Engineer: The target is a bacterial polymerase beta nucleotidyltransferase domain-containing protein.

Target sequence: MNRVDNIIRTIASEFHQIFDVNVSLLLFGSRANNTASQYSDIDLAIQHTQELDGNKMRKFQNFIDNMPTLYSVDLLDINDASAELKKQINHSSILL

Starting nanobody, numbered sequentially along the chain: QVQLQESGGGLVQAGGSLRLSCAASGNIFRINLAGWYRQAPGKEREFVASIARYGFTSYADSVKGRFTISRDNAKNTVYLQMNSLKPEDTAVYYCAVLAELPDLPGVPYSYWGQGTQVTVSS

A model of the two together, with the target as the first chain:
Amino acid sequence: MNRVDNIIRTIASEFHQIFDVNVSLLLFGSRANNTASQYSDIDLAIQHTQELDGNKMRKFQNFIDNMPTLYSVDLLDINDASAELKKQINHSSILL
Amino acid sequence: QVQLQESGGGLVQAGGSLRLSCAASGNIFRINLAGWYRQAPGKEREFVASIARYGFTSYADSVKGRFTISRDNAKNTVYLQMNSLKPEDTAVYYCAVLAELPDLPGVPYSYWGQGTQVTVSS
Repeated sequence: MNRVDNIIRTIASEFHQIFDVNVSLLLFGSRANNTASQYSDIDLAIQHTQELDGNKMRKFQNFIDNMPTLYSVDLLDINDASAELKKQINHSSILL
Repeated sequence: QVQLQESGGGLVQAGGSLRLSCAASGNIFRINLAGWYRQAPGKEREFVASIARYGFTSYADSVKGRFTISRDNAKNTVYLQMNSLKPEDTAVYYCAVLAELPDLPGVPYSYWGQGTQVTVSS
């Protein structure tokens, strides 16, 4: 059983329930570039071109905060990322 | 520029199956993400299933195990196989995609179909 894969799929399903296709969720960091250990964080970025709905963002953040927390889930708005981090995400992320 | 056409809807008895198709036409570089959404009368549109370019799939809990999303990149077509249909699945089903155009690589846009009616009788 791959517990981390199940956690990621659960998060993605909730994301798509809250947002539509014009907002994307990306997995990045060690789990996206095959350098993760079993204890590595789950690094997620939200990609969007229009302003995010604050109510939907709050709902998604509450879902993340209330998950069983075997792993640390870090959620980043890609527009807040440094240029260096944006380059990393654009190069080696997995679209969920 | 990009147009989506759903097909495959119709009337089916409970327990039956339908396969929806969504054909994307126009000058498309690639489809990054595709999804199916549905809306019953008087209700908000809800998520059904999605498939990302690399094959990652997601499903709403209400359809998990009964519905399967897939894509044929050569045809720019997305499918929803719906098995074990229930009256609660009755809705207009919409296809949506996040796609890039050849003239604007790296800048994806969302596109929506006009919908196809699925009616499941008891």

Analyst: All structures and binding outcomes here come from computation, and none is a measurement.

Engineer: What happens with S50I and Y59K together?

Analyst: They bring a large predicted loss. In CDR2, S50 hydrogen-bonds to target H16, while Y59 makes a backbone hydrogen bond to target S13. Isoleucine lacks serine's hydroxyl, and lysine puts a charge where a ring was. The variant has no reliable placement on the target, and either swap could be responsible.

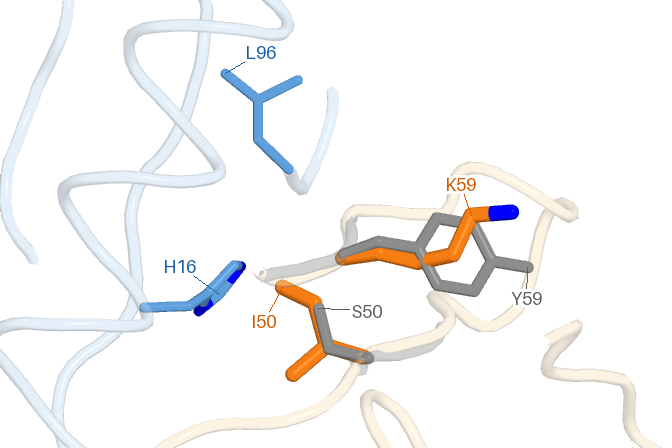
S50I and Y59K overlaid on the earlier pose near target H16 and L96, with old side chains gray, new ones orange and target residues blue. Only one of the repeated predictions is pictured each time, with dashes for its possible hydrogen bonds; the description keeps to bonds found in a majority of the models.

Engineer: And L33R, in CDR1?

Analyst: Predicted affinity is higher, so this becomes the best design so far. Leucine simply rests against target H16 and V21. Arginine stays against H16 and adds hydrogen bonds to it and to the V21 backbone, which probably explains the gain. Elsewhere, binder S50 loses its bond to H16, T57 gains one to target R9, and W112 shifts from target D20 to V21.

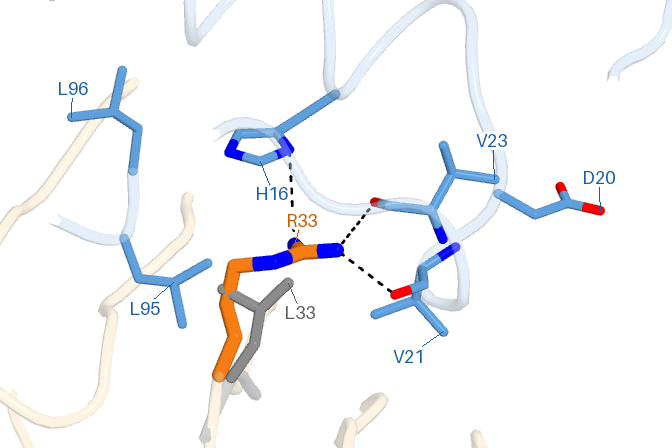
L33R beside target H16, D20, V21 and V23.

Engineer: Keeping R33, what about F56I with A96T?

Analyst: That is expected to reduce affinity sharply. Binder F56 lies against target I8, R9, A12 and L96, and binder A96 touches target V21. Isoleucine may cover less of the first patch, or threonine may crowd the second. With no dependable pose and two swaps, the causes can't be separated.

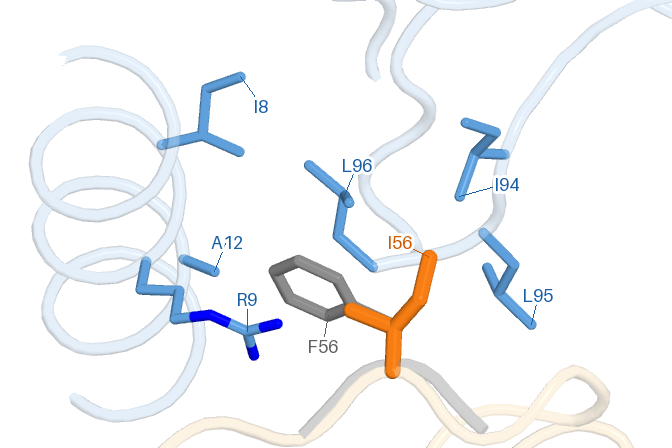
F56I overlaid on the earlier pose, among target I8, R9, A12 and L96.

Engineer: How does A52T do?

Analyst: It is expected to hurt badly. The small CDR2 alanine sits against target L95, and with threonine the complex is no longer modelled convincingly. A branched side chain may be hard to fit with these particular neighbors.

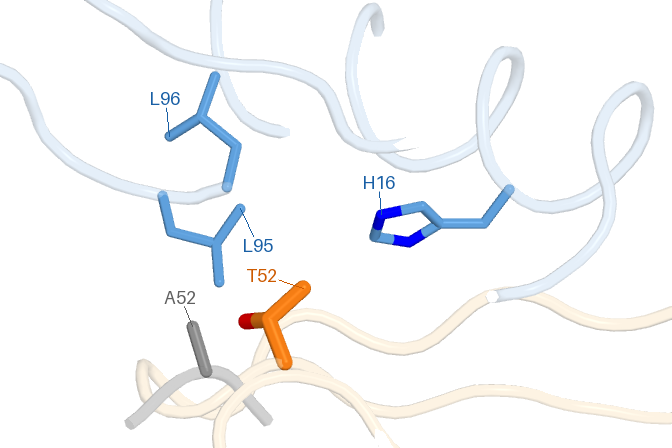
A52T near target H16, L95 and L96.

Engineer: What about its neighbor, with R53S?

Analyst: The predicted loss is large. Binder R53 has no lasting contact with the target, yet the serine variant finds no settled position. The contacts don't explain this.

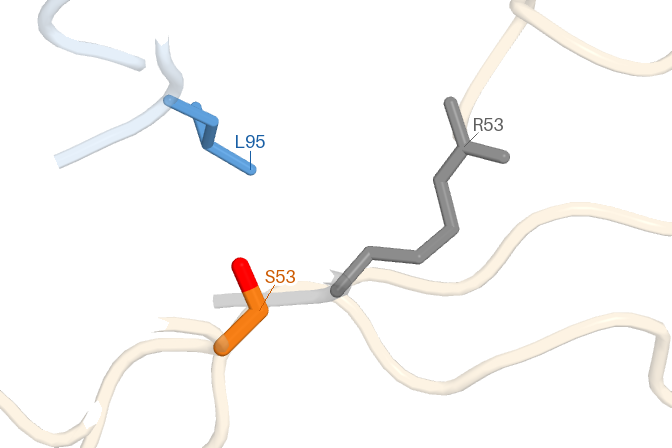
R53S near target L95.

Engineer: And L104N, in CDR3?

Analyst: Predicted affinity is much lower. L104 doesn't consistently reach the target either, and the variant's placement is uncertain. The leucine might support the loop's shape, but the interface offers no explanation.

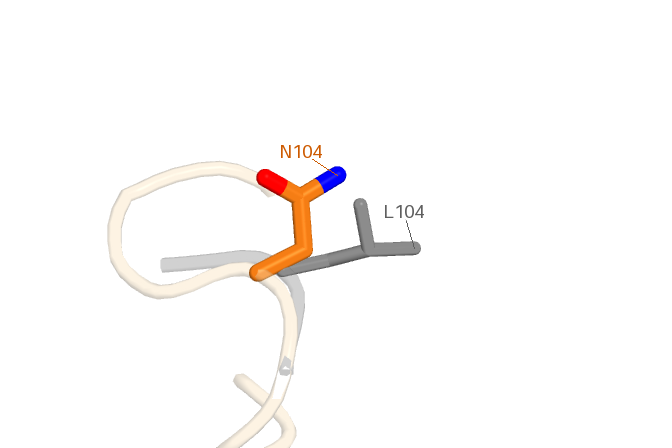
L104N overlaid on the earlier pose, with no target residue close enough to draw.

Engineer: What do N32Y and L98P do together?

Analyst: They are expected to hurt considerably. N32 in CDR1 only grazes target L95, and L98 in CDR3 brushes target V21, N22 and S24. Tyrosine adds bulk and proline constrains the backbone, so either might explain why no credible pose emerges.

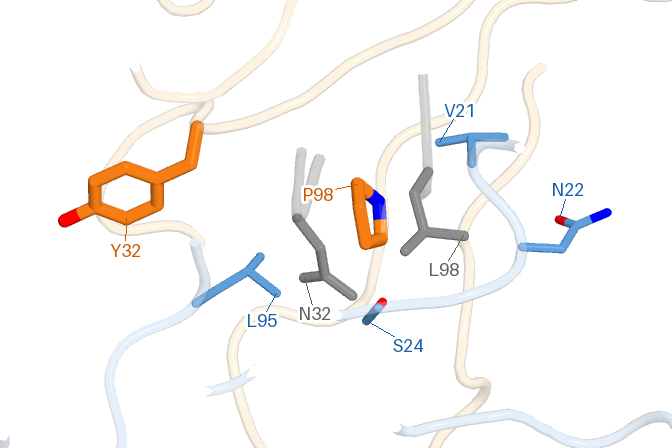
N32Y and L98P near target V21, N22, S24 and L95.

Engineer: What about Y59F with L98F?

Analyst: This pair gives a large predicted loss. F59 keeps the backbone hydrogen bond to target S13, and F98 presses more closely against target V21 and N22 than leucine does. Neither observation explains the drop, and closer contact evidently doesn't guarantee a better prediction.

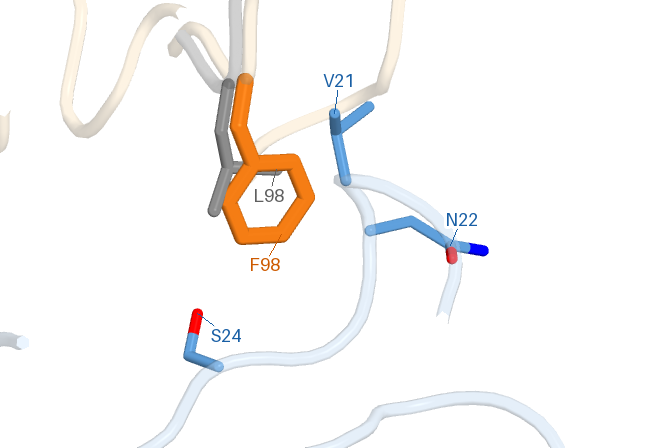
L98F beside target V21, N22 and S24.

Engineer: How does V107I compare?

Analyst: Predicted affinity is about the same. Neither side chain at this CDR3 position holds contact with the target, although binder S110 now touches target V21. The best design so far still carries only L33R.

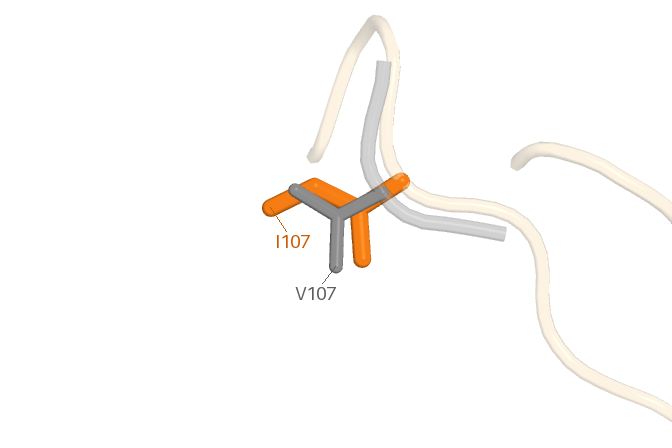
V107I, with no target residue near enough to show.

Engineer: And Y59H with L98Y?

Analyst: Expect much lower affinity. The starting residues supply the backbone bond to target S13 and the light touch around V21, and the variant has no trustworthy pose to compare. Every design changing binder position 59 or 98 has fared poorly, but always with a second swap, so neither is convicted alone.

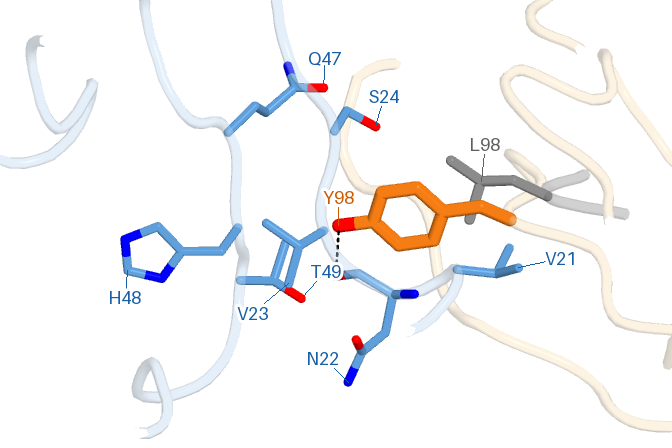
L98Y near target V21, N22, V23 and S24.

Engineer: What does Y54S do in CDR2?

Analyst: It is expected to enhance affinity, and it joins R33 in the best design so far. Tyrosine makes no persistent contact, whereas serine hydrogen-bonds to the backbone of target L95. The shorter side chain probably puts a hydroxyl at the right distance. The gain comes even though binder T57 loses its side-chain bond to target R9.

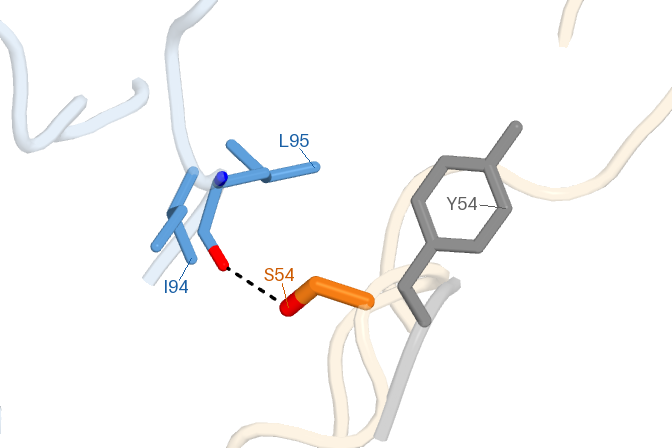
Y54S beside target I94 and L95.

Engineer: On that background, what about A52T with P102V?

Analyst: That is a predicted gain, and both swaps carry forward. Where alanine only touches target L95, threonine hydrogen-bonds to its backbone and lies against both L95 and L96. Binder S54 also meets target I94, while Y37 and S110 reach target V21. Position 102 in CDR3 has no regular contact as proline or valine.

Since A52T alone is a large predicted loss in the earlier design, context matters. S54 may leave room for threonine, or V102 may act through the loop's shape. Neither new swap can take sole credit.

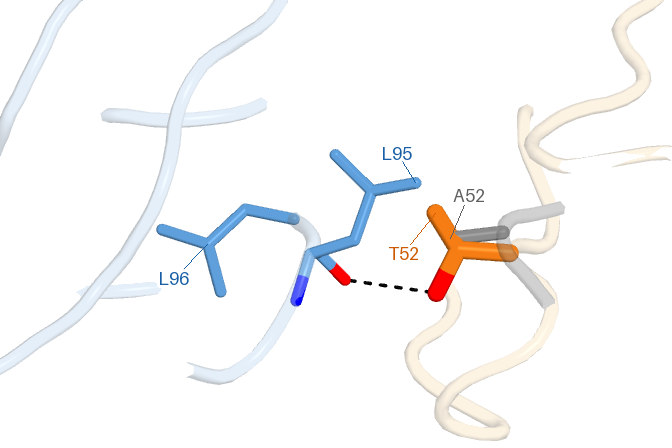
A52T against target L95 and L96.

Engineer: How do R33L and T52P fare?

Analyst: Predicted affinity falls steeply, and the pose becomes unreliable. By this stage binder R33 hydrogen-bonds to target H16 and the backbones of V21 and V23, while T52 bonds to the L95 backbone. Leucine and proline side chains can make none of these bonds, though each swap's share is unknown.

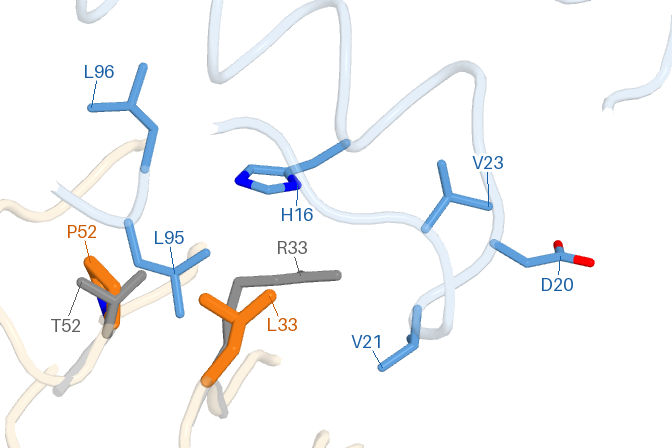
R33L and T52P overlaid on the earlier pose near target H16, V21, V23, L95 and L96.

Engineer: And T52I by itself?

Analyst: It is expected to reduce affinity greatly. Isoleucine is branched like threonine, but larger and without a hydroxyl, and the variant has no well-defined placement. Despite the neighboring target leucines, L95 and L96, this spot seems to offer little room and, in this background, to reward a bond to the backbone.

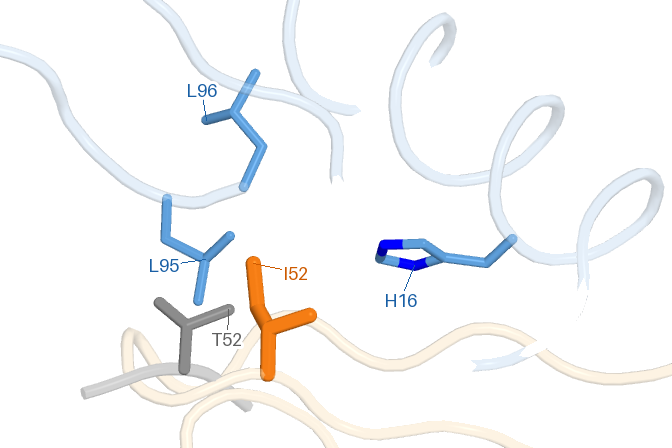
T52I near target H16, L95 and L96.

Engineer: What about R33K with S54T?

Analyst: The prediction is essentially unchanged, so the best design so far keeps R33 and S54. Lysine preserves the bonds to the target V21 and V23 backbones but loses H16, which binder S58 now hydrogen-bonds. T54 keeps the L95 backbone bond without touching target I94. Binder Y37 loses target V21, and F47 loses its S13 contact and Q17 backbone bond. The retained bonds from positions 33 and 54 may be what matters most.

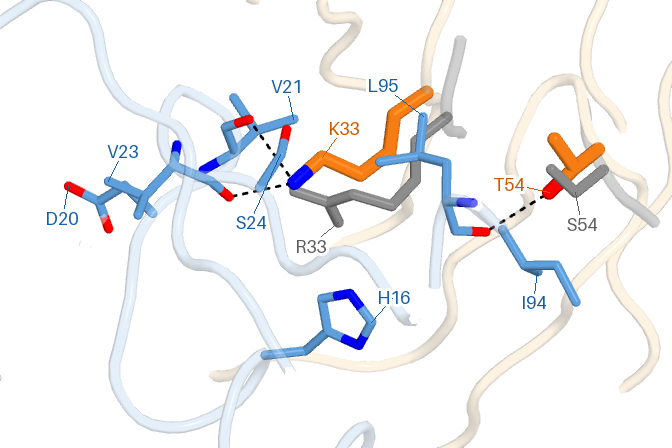
R33K and S54T near target H16, V21, V23, I94 and L95.

Engineer: And F56Y?

Analyst: The result is a large predicted loss. Tyrosine adds a hydrogen bond to the target R9 backbone and still touches R9 and L96, but gives up I8 and A12. Binder F47 also loses its S13 contact and Q17 backbone bond, and S54 loses target I94. The hydroxyl probably displaces the ring from a largely nonpolar patch, costing more than the new bond returns.

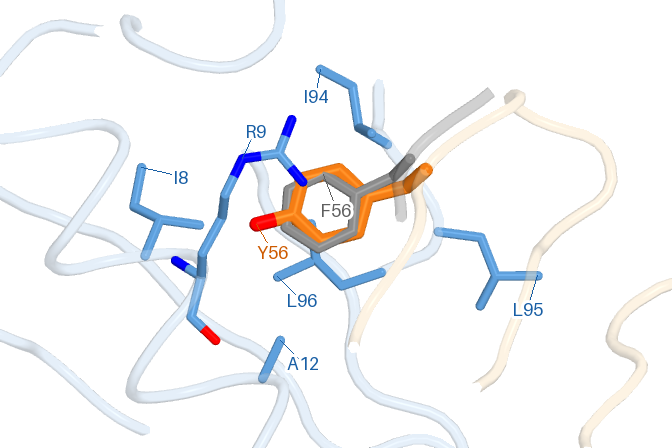
F56Y among target I8, R9, A12 and L96.

Engineer: Which design is best overall?

Analyst: The one carrying L33R, A52T, Y54S and P102V. Its predicted affinity is far higher than the starting nanobody's, and its interface is modelled with confidence.

Final sequence: QVQLQESGGGLVQAGGSLRLSCAASGNIFRINRAGWYRQAPGKEREFVASITRSGFTSYADSVKGRFTISRDNAKNTVYLQMNSLKPEDTAVYYCAVLAELVDLPGVPYSYWGQGTQVTVSS

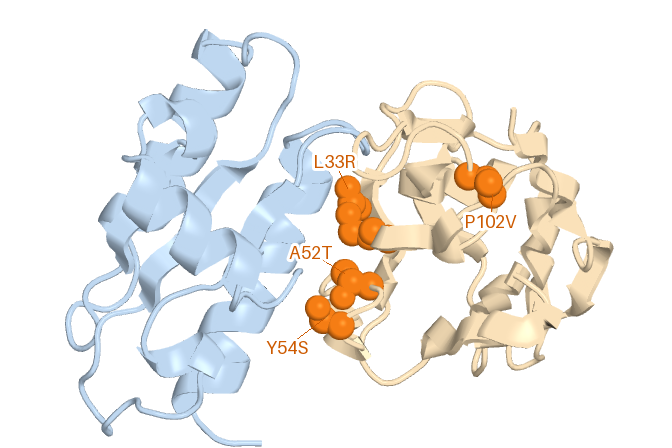
The final complex, with the target pale blue, the binder pale orange and side chains that differ from the start as orange spheres.

Engineer: So what does this target want from a binder?

Analyst: The predictions favor hydrogen bonds to its exposed backbone. Binder position 33 suits a long donor that reaches the target loop at V21 and V23: arginine, or lysine when tested alongside T54. Small hydroxyl side chains at 52 and 54 suit the target L95 backbone, although T52 is favored only in the company of S54 and V102.

They also favor phenylalanine at 56, against target I8, R9, A12 and L96. Around it, binder T57, Y59 and F47 hold the helix at R9, S13, H16 and Q17, while Y37, A96, S110 and W112 surround target V21.

The predictions argue against tyrosine at 56, isoleucine at 52, and the swaps R53S and L104N, even though those two positions lack lasting target contact. Changes at binder positions 32, 50, 59, 96 and 98 also warrant caution, though that evidence comes only from paired swaps.